# Tuning an antibody Fv against a protease inhibitor I42 family protein

The target is a protease inhibitor I42 family protein from Anaerolineae.

Target sequence: MKRTGLLFCLLLALAAVGCQSKAGQTILTEENNGQTITVAAGSEIVIKLEGNITTGYSWSVQDLDAQYLQQQGEEEYKSESDLIGAGGVSTFTFKAMQSGQTTLKMIYSRPFEKNTPPEKVFEISVDIQ

Starting design, an antibody Fv: VH: EVQLVESGGGLVQPGGSLRLSCAASGFVFIKYNIHWVRQAPGKGLEWIGEIYVPFLYSNVHEKFKDRFTISVDKAKNSAYLQMNSLRAEDTAVYYCTRETVYSQNNKALTVWGQGTLVTVSS VL: DIQLTQSPSSLSASVGDRVTITCRASESISEEFNTALQWYQQKPGKAPKLLIYAASILQSGVPSRFSGSGSGTDFTLTISSLQPEDFATYYCQQNYNAWTFGQGTKLEIK

The predicted pose of the binder on its target:
């Protein structure tokens, strides 16, 4: 039986769509912030985070150890609607490269405001088996 | 099909002005910084500057800051390089390019246009 | 500005050779787990193509014969077994402070 993040997906902006997991894929949302997540080497971690890029804020990876986690493709951003100023969901996909333990930290900030504390932080510990 | 297409290059006299255009398609334009990079004939790459599209904040290298301006038109998904007081040494192929952000501290230029040639000659 | 000096400026090599190109920064461009150093390949009349980011991480779609290493001020691009399509000019680039490129290394077929 596969573990998904399906329940957590339904608590965010994608409740009706996009919570299906493929084999070897773990889906996380803001509700997983601060948790330790166990995954198999070679599997994917998909992180879905709410935000609004029309405000100039965006999610970005702050800390990533490429020995253990590598981002797959670029961030995908999907607006909630076509309305001007609408928020949306950022989706990041990472591959677990090898067995070990690492931390993944993401921040929600305006990229040009580097001296300002981030508006939000998403941080997890990842235990790769 | 992520794409950038430069246009507006050509022959211009010393002291003249020229505006280059960079038309973007296939990606969410306001998500990414657009950069300008030039390459004089037979020479290496030289960074000119960048613009953060959502708030039109530009960062132009001190070498060019008094003569070159970077701007965007969000409705047209386009960035521009305004070049004033042009000199012979500004003769180059001008590229627009889009960054990819791998992390806050790791960025690279991954999408490039074909380039547009500017020749400054009397 | 942080200056990047590549070595050699040019070299000739044969298909199958192992090739090493170096890049030296005028000051450190590493922070604790992050190094702001990229490698690009450029063929005549074409735009540059990203090969390596963060000194050592291979860009998606780039052949595994390319590798990067180094930290601080000294960096290396290695092609483990040269192929005909690898004859090009190679640039290192840093974005620790501003964005600067090395002067380039031209790799020619022997």
């Amino acid at each position: 039986m596969k573990r998904t993040g399906l329940l957590f997906c339904l608590l965010l902006a994608l409740a009706a769509v996009g919570c299906q997991s493929k084999a070897g894929q773990t889906i996380l949302t803001e509700e997983n912030n601060g948790q330790t997540i166990t995954v198999a080497a070679g599997s994917e971690i998909v992180i879905k985070l709410e935000g609004n890029i029309t405000t100039g804020y965006s999610w970005s990876v702050q800390d990533l150890d490429a020995q253990y986690l590598q981002q797959q493709g670029e961030e995908e951003y999907k607006s909630e609607s076509d309305l001007i100023g609408a928020g949306g969901v950022s989706t990041f996909t990472f591959k677990a490269m090898q067995s070990g333990q690492t931390t993944l930290k993401m921040i929600y900030s305006r990229p040009f405001e580097k001296n300002t504390p981030p508006e939000k932080v998403f941080e997890i510990s990842v235990d790769i088996q | 099909e992520v794409q950038l297409v430069e246009s507006g290059g050509g022959l211009v006299q010393p002291g003249g002005s020229l505006r280059l255009s960079c038309a973007a398609s296939g990606f969410v334009f306001i998500k990414y910084n657009i950069h300008w990079v030039r390459q004089a004939p037979g020479k290496g790459l030289e960074w000119i500057g960048e613009i953060y599209v959502p708030f039109l904040y530009s960062n132009v290298h001190e070498k060019f800051k008094d003569r070159f301006t970077i701007s965007v038109d969000k409705a047209k998904n386009s960035a521009y390089l305004q070049m004033n007081s042009l000199r012979a040494e500004d003769t180059a192929v001008y590229y627009c390019t889009r960054e990819t952000v791998y992390s806050q501290n790791n960025k690279a230029l991954t999408v490039w246009g074909q380039g547009t040639l500017v020749t400054v000659s009397s | 500005d942080i200056q990047l000096t590549q070595s050699p400026s040019s070299l000739s090599a044969s298909v199958g050779d192992r090739v090493t190109i170096t890049c030296r920064a005028s000051e450190s461009i590493s922070e604790e787990f992050n190094t702001a150093l990229q490698w690009y390949q450029q063929k005549p009349g074409k735009a540059p193509k990203l090969l390596i980011y963060a000194a050592s991480i291979l860009q998606s779609g780039v052949p595994s014969r390319f590798s990067g290493s180094g930290s601080g001020t000294d960096f290396t691009l290695t092609i483990s077994s040269l192929q005909p399509e690898d004859f090009a000019t190679y640039y290192c680039q840093q974005n620790y402070n501003a964005w600067t490129f090395g002067q380039g290394t031209k790799l020619e077929i022997k």

Every structure and binding outcome below is computed, not measured, so experiments could disagree. Residues are numbered sequentially along each chain.

## VH Phe55Tyr

The first variant carries one substitution in CDR-H2, VH Phe55Tyr. In the starting design, which is also the first working design, Phe55 lies against the target's Gly56, Arg110 and Phe112. Tyrosine keeps the aromatic ring and adds a polar hydroxyl.

The variant scores below the working design, which stays as it is. The model does not settle on a placement for Tyr55, so its contacts cannot be read. The added hydroxyl may be a poor fit where a purely nonpolar ring sat before.

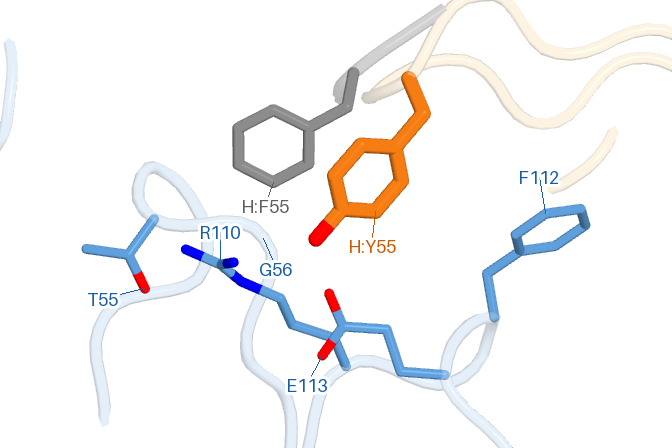
Close-up of VH Phe55Tyr, with the old side chain in gray, the new one in orange and target residues Thr55, Gly56, Arg110, Phe112 and Glu113 in blue. In every panel, a dashed line is a polar contact in that particular model; the text counts only contacts that most of the models share.

## VH Thr110Leu

This substitution is in CDR-H3. Thr110 is a small, polar residue at the edge of the interface, and it only grazes the target's Glu74. Leucine is larger and nonpolar.

The variant is predicted to bind more tightly and becomes the working design. Leu110 now rests firmly against Glu74. A likely reason is size: the longer side chain can cover a part of the target that threonine hardly reaches.

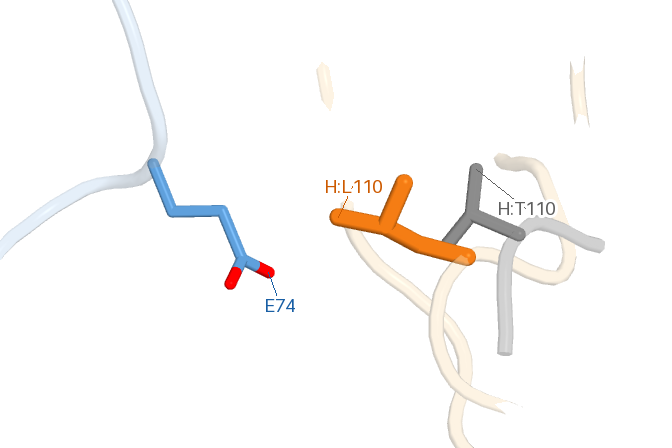
Close-up of VH Thr110Leu beside target Glu74.

## VH Lys31Leu

Lys31, in CDR-H1, contacts the target's Ile53, Glu75 and Tyr77, and its positive charge forms a salt bridge with Glu75. Leucine cannot keep that salt bridge, but it is better suited to nonpolar neighbors.

The substitution is predicted to be advantageous, and the working design now carries Leu31 as well as Leu110. Leu31 still lies against Ile53 and Glu75, while the contact with Tyr77 is gone. Nearby, VH Tyr32 gains contact with target Glu74, and VH Tyr57 loses its contact with Phe112. Leucine's match to Ile53 may help, though the contacts alone do not show how the lost salt bridge is repaid.

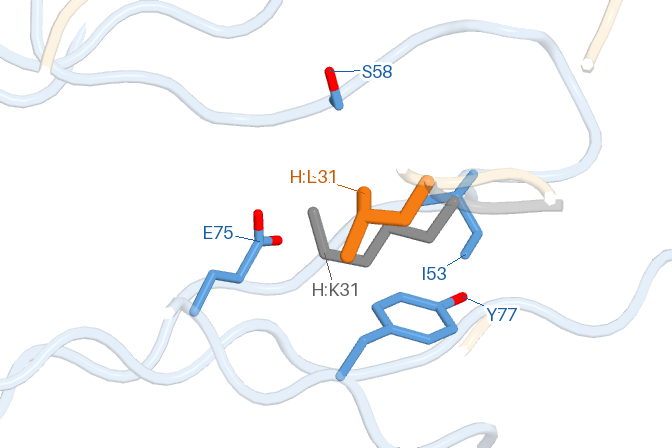
Close-up of VH Lys31Leu with target residues Ile53, Ser58, Glu75 and Tyr77.

## VH Arg98Glu and VH Thr100Ile

Both substitutions are in CDR-H3, and both old residues engage the target's Glu74. Arg98 forms a salt bridge with it, while Thr100 hydrogen-bonds to it and lies against it. The variant replaces the positive charge with a negative one and the polar threonine with a nonpolar isoleucine.

The result is a large predicted loss, and the working design is unchanged. Neither new side chain has a placement the model is sure of. Putting Glu98 where an arginine faced Glu74 probably sets like charges against each other, but the pair was tried together, so the share due to Ile100 is unknown.

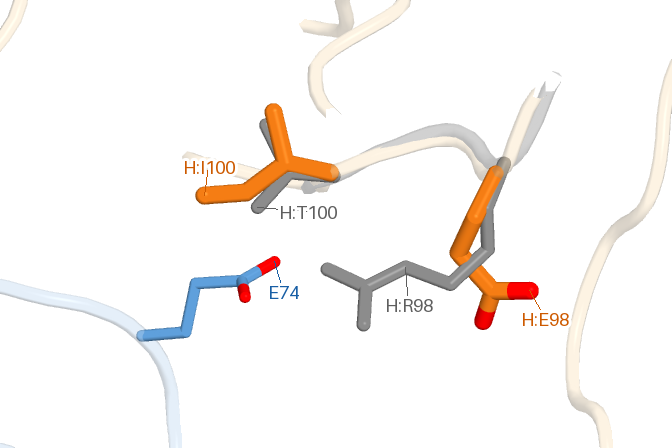
Close-up of VH Arg98Glu and VH Thr100Ile near target Glu74, with the variant laid onto the earlier design's pose.

## VH Leu31Asn, VH Tyr52Leu and VH Phe55Gln

Three substitutions arrive together here. In CDR-H1, Leu31 touches the target's Ile53 and Glu75. In CDR-H2, Tyr52 hydrogen-bonds through its side chain to the backbone of Gly56 and lies against Pro111 and Phe112, while Phe55 covers Gly56, Arg110 and Phe112.

The variant scores far below the working design and is set aside. The model finds no reliable position for any of the three new side chains. Two nonpolar residues have become polar, and leucine cannot make tyrosine's side-chain hydrogen bond. Any of these changes could contribute, and the variant does not separate them.

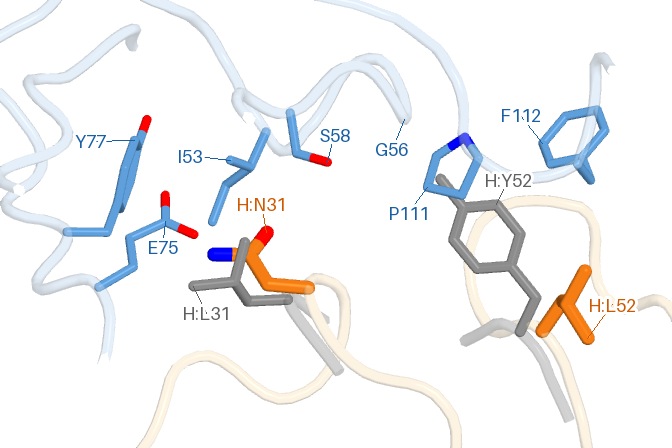
Close-up of VH Leu31Asn and VH Tyr52Leu with target residues Ile53, Gly56, Ser58, Glu75, Tyr77, Pro111 and Phe112, with the variant laid onto the earlier design's pose.

## VH Val101Arg and VH Gln104Ser

Both positions are in CDR-H3. Val101 makes only slight contact with the target's Gln71. Gln104 is held by a hydrogen bond between its own backbone and that of target Val61.

This variant scores level with the working design, which is kept. Arg101 gains a salt bridge with target Glu75 and a side-chain hydrogen bond to the backbone of Trp59, and its own backbone hydrogen-bonds to Gln71 and Glu74. Ser104 keeps the backbone pairing with Val61 and adds a side-chain hydrogen bond to that residue's backbone. VH Tyr57 also reaches Phe112, and VH Tyr102 reaches Gly73 and Glu74.

Against this, VH Leu31 loses Glu75, VH Tyr32 loses its contact with Glu74, and VH Thr100 loses its hydrogen bond to Glu74. The new contacts may simply be offset by the lost ones.

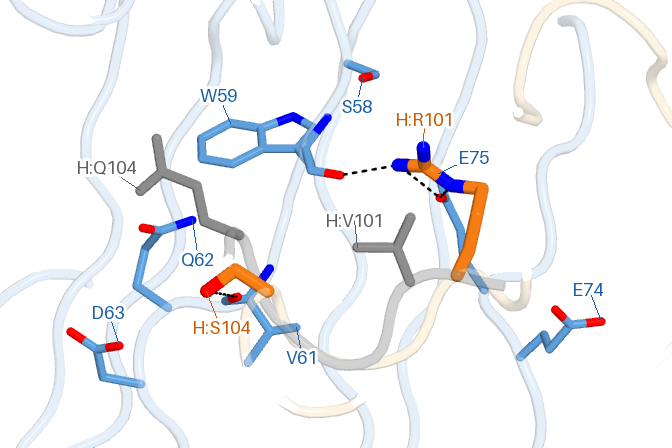
Close-up of VH Val101Arg and VH Gln104Ser with target residues Ser58, Trp59, Val61, Gln62, Asp63, Glu74 and Glu75.

## VH Phe55Met and VL Phe33Tyr

VH Phe55 still lies against the target's Gly56, Arg110 and Phe112. VL Phe33, in CDR-L1, has no steady contact with the target. Methionine is nonpolar but not aromatic, while tyrosine brings a hydroxyl to the light-chain position.

The pair is predicted to be tolerated, with no clear gain, and the working design stays the same. Met55 only brushes Thr55, Gly56 and Arg110. VL Tyr33 now lies against target Asp63, and VH Tyr57 regains Phe112. These contacts may make up for the weaker hold at position 55, though the two substitutions cannot be told apart.

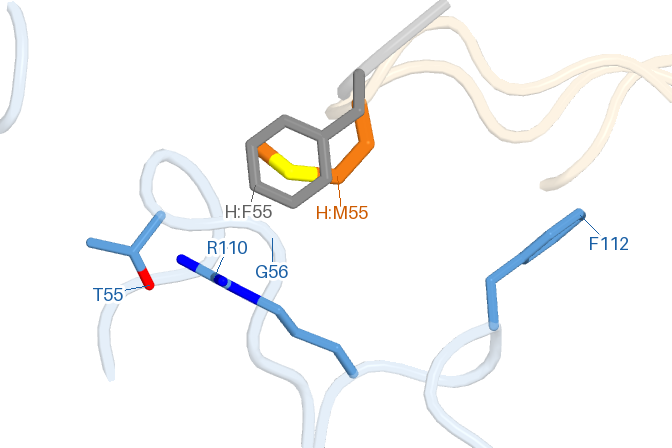
Close-up of VH Phe55Met with target residues Thr55, Gly56, Arg110 and Phe112.

## VH Ile30Leu, VH Phe55Met and VH Ser103Thr

Met55 returns, now with two other substitutions. Ile30, in CDR-H1, lies against the target's Ile53 and Thr54. Phe55 has the contacts already described, and Ser103, in CDR-H3, sits against Val61. All three replacements are modest in size, and threonine adds a methyl group to serine.

The variant scores above the working design and replaces it, so Leu30, Met55 and Thr103 are carried forward. Leu30 and Thr103 keep the contacts of the residues they replace. Met55 lies against Gly56 and Phe112, and VH Tyr52 also gains contact with Gly56. VH Thr100 and VL Ile57 lose their packing against Glu74 and Ala66, respectively. The extra methyl of Thr103 may suit nonpolar Val61, but the gain belongs to the trio as tested.

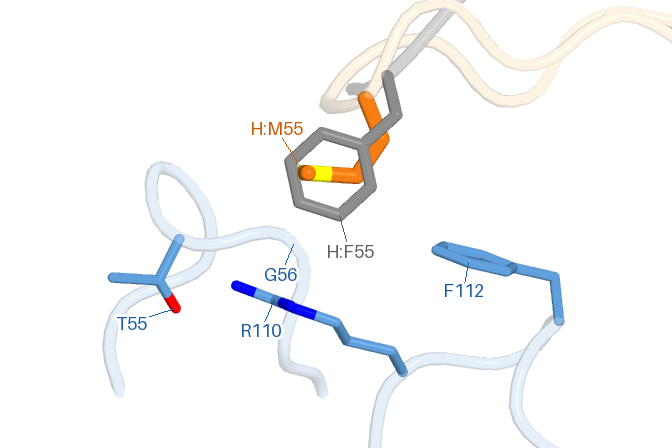
Close-up of VH Phe55Met in the three-substitution variant, with target residues Thr55, Gly56, Arg110 and Phe112.

## VH Tyr32Phe and VH Arg98Asn

Tyr32, in CDR-H1, lies against the target's Glu74 and hydrogen-bonds through its side chain to the backbone of Glu75. Arg98, in CDR-H3, holds its salt bridge with Glu74. Phenylalanine lacks tyrosine's hydroxyl, and asparagine carries no charge.

The pair is predicted to be severely damaging, so the working design does not change. Neither new side chain is placed with any certainty. Asn98 cannot form a salt bridge with Glu74, which probably accounts for part of the loss, but the variant does not isolate it.

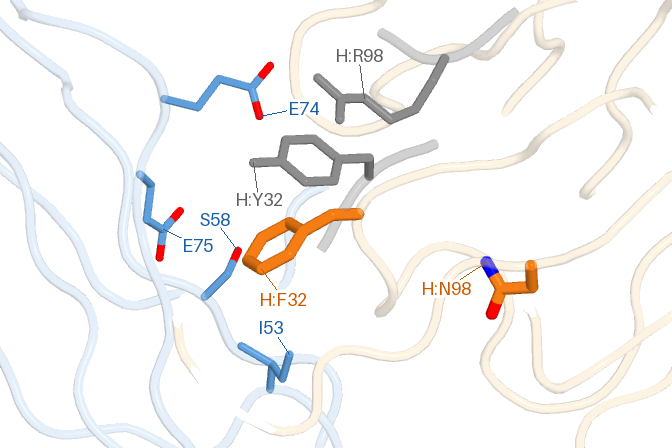
Close-up of VH Tyr32Phe and VH Arg98Asn with target residues Ile53, Ser58, Glu74 and Glu75.

## VH Arg98His

This variant changes Arg98 alone. The arginine's known role is its salt bridge with the target's Glu74. Histidine is shorter and is often uncharged near neutral pH.

The variant is predicted to bind far more weakly, and Arg98 stays. His98 makes only passing contact with Glu74, with no salt bridge. VH Tyr57, VH Gln104 and VL Ile57 gain contacts with Phe112, Gln62 and Ala66, while VH Leu30 loses Thr54 and both VH Tyr52 and VH Pro54 lose Gly56. The missing salt bridge is the likeliest reason, and here no second substitution clouds the reading.

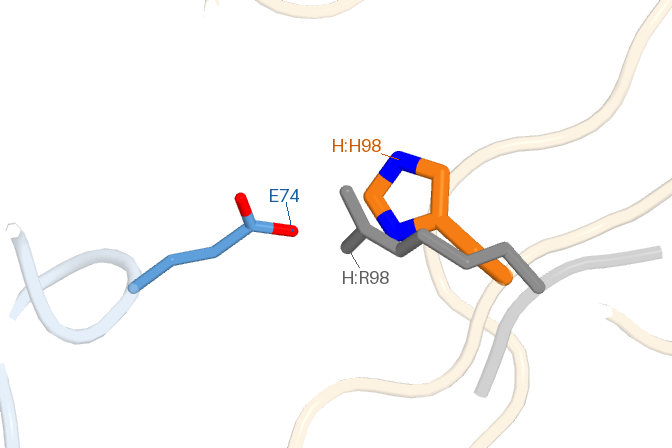
Close-up of VH Arg98His beside target Glu74.

## VH Tyr102Lys

Tyr102, in CDR-H3, makes only light contact with the target's Val61 and Gln71. Lysine replaces its aromatic ring with a flexible, positively charged chain.

Despite those light contacts, this is a large predicted loss, and the working design keeps Tyr102. Lys102 skims Ser58, Trp59, Ser60, Val61 and Pro111 without settling firmly on any of them. VH Thr100 loses its hydrogen bond to Glu74. VH Tyr32 trades its packing on Glu74 and its hydrogen bond to the Glu75 backbone for a hydrogen bond to Glu74, which VH Val101 now also touches. A charged chain may be a poor fit here, but the contacts do not fully explain so large a drop.

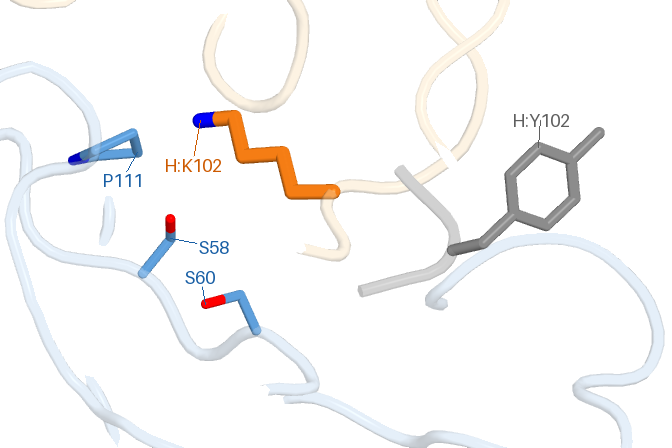
Close-up of VH Tyr102Lys with target residues Ser58, Ser60 and Pro111, with the old binder laid onto the new pose.

## VH Thr103Ser and VH Leu110Phe

Both positions are in CDR-H3. Thr103 lies against the target's Val61, and Leu110 touches Glu74 only lightly in the current working design. The variant removes a methyl group at one position and introduces a bulky aromatic ring at the other.

It scores below the working design, which is retained. Ser103 still lies against Val61, but Phe110 has no steady contact with the target. The ring may be the wrong shape for this edge, though the smaller Ser103 could also play a part.

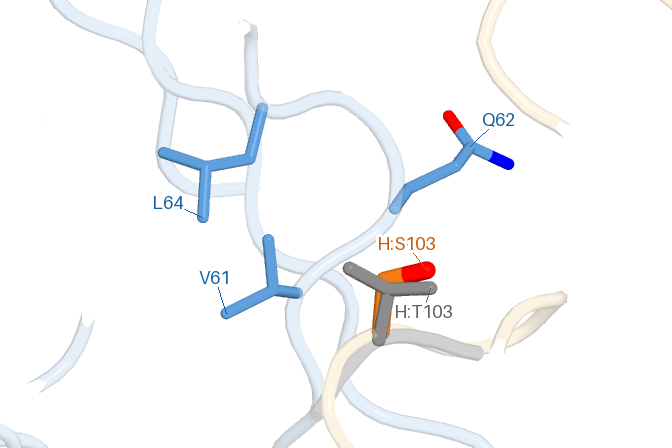
Close-up of VH Thr103Ser with target residues Val61, Gln62 and Leu64.

## VL Ile57Leu and VL Trp99Phe

Both substitutions are in the light chain. Ile57, in CDR-L2, just reaches the target's Ala66. Trp99, in CDR-L3, has no steady contact with the target.

The pair brings a predicted gain, and both substitutions join the working design. Leu57 now lies firmly against Ala66, and VH Tyr57 again meets Phe112. Phe99, like the tryptophan before it, has no steady target contact. Leucine's different branching may help it meet small, nonpolar Ala66, but any indirect effect of Phe99 cannot be ruled out.

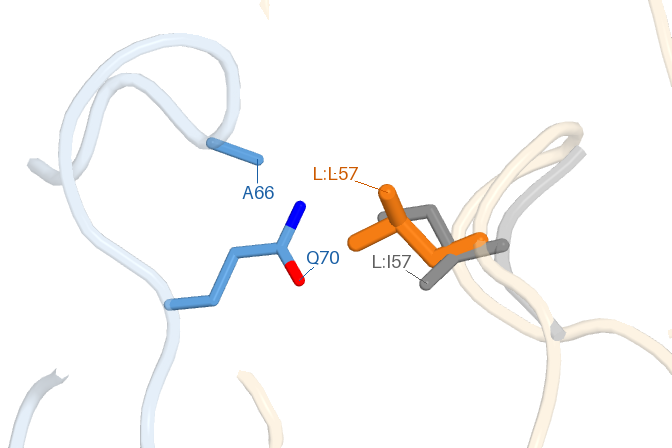
Close-up of VL Ile57Leu with target residues Ala66 and Gln70.

## VH Tyr32Trp and VH Tyr102Ile

VH Tyr32 lies against the target's Glu74, and VH Tyr102 lies against Leu64. The variant puts a larger aromatic residue at position 32 and a smaller, nonpolar one at position 102.

It is predicted to bind more tightly than the working design and takes its place. Trp32 remains against Glu74, while Ile102 only grazes Val61 and Gln71. VL Phe33 now covers Leu64, and VH Leu110 rests against Glu74 again. The larger ring at position 32 may help, but the benefit cannot be divided between the two substitutions.

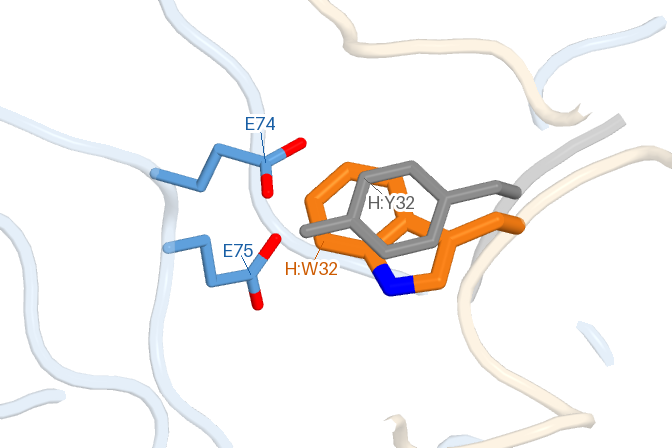
Close-up of VH Tyr32Trp with target residues Glu74 and Glu75.

## The final design

This last variant is the best overall, and it is predicted to bind far more tightly than the starting design.

Final design: VH: EVQLVESGGGLVQPGGSLRLSCAASGFVFLLWNIHWVRQAPGKGLEWIGEIYVPMLYSNVHEKFKDRFTISVDKAKNSAYLQMNSLRAEDTAVYYCTRETVITQNNKALLVWGQGTLVTVSS VL: DIQLTQSPSSLSASVGDRVTITCRASESISEEFNTALQWYQQKPGKAPKLLIYAASLLQSGVPSRFSGSGSGTDFTLTISSLQPEDFATYYCQQNYNAFTFGQGTKLEIK

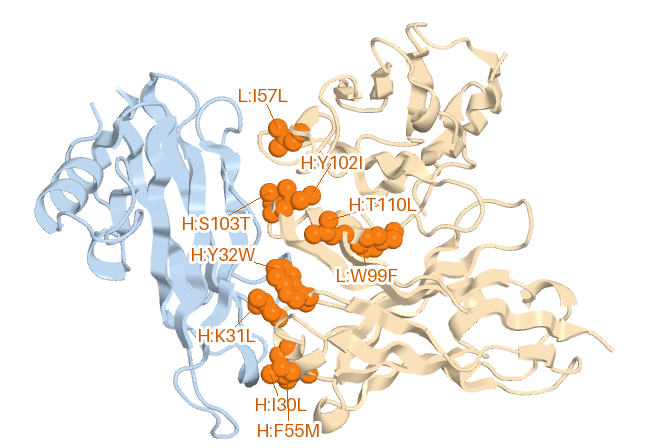
The whole final complex, with the target in pale blue, the binder in pale orange and the side chains that differ from the start as orange spheres.

## What this target wants from a binder

The predictions favor a positive charge facing target Glu74. VH Arg98 supplies it, and glutamate, asparagine and histidine all coincide with large losses there; only histidine was tested alone. VH Thr100 also engages Glu74, and its one replacement, isoleucine, fails alongside Arg98Glu.

Around Ile53, Thr54 and Glu75, the predictions favor nonpolar side chains at VH 30 and 31. Leu31 beats lysine on its own, so a salt bridge is not always worth keeping. At VH 32, tryptophan appears in a better pair and phenylalanine in a much worse one, so the preference there is less certain.

Near Gly56 and Phe112, VH 55 favors a nonpolar residue. Tyrosine alone is worse, glutamine falls within a failed trio, and methionine is tolerated or better in company. VH Tyr52 is best kept, though its only replacement was part of that same trio.

In CDR-H3, VH 103 suits a small residue against Val61, with threonine provisionally ahead of serine. Leucine is the best choice seen at VH 110. Lysine is best avoided at VH 102, where isoleucine is acceptable alongside Trp32. On the light chain, leucine at VL 57 suits Ala66, with some doubt because Phe99 arrived with it.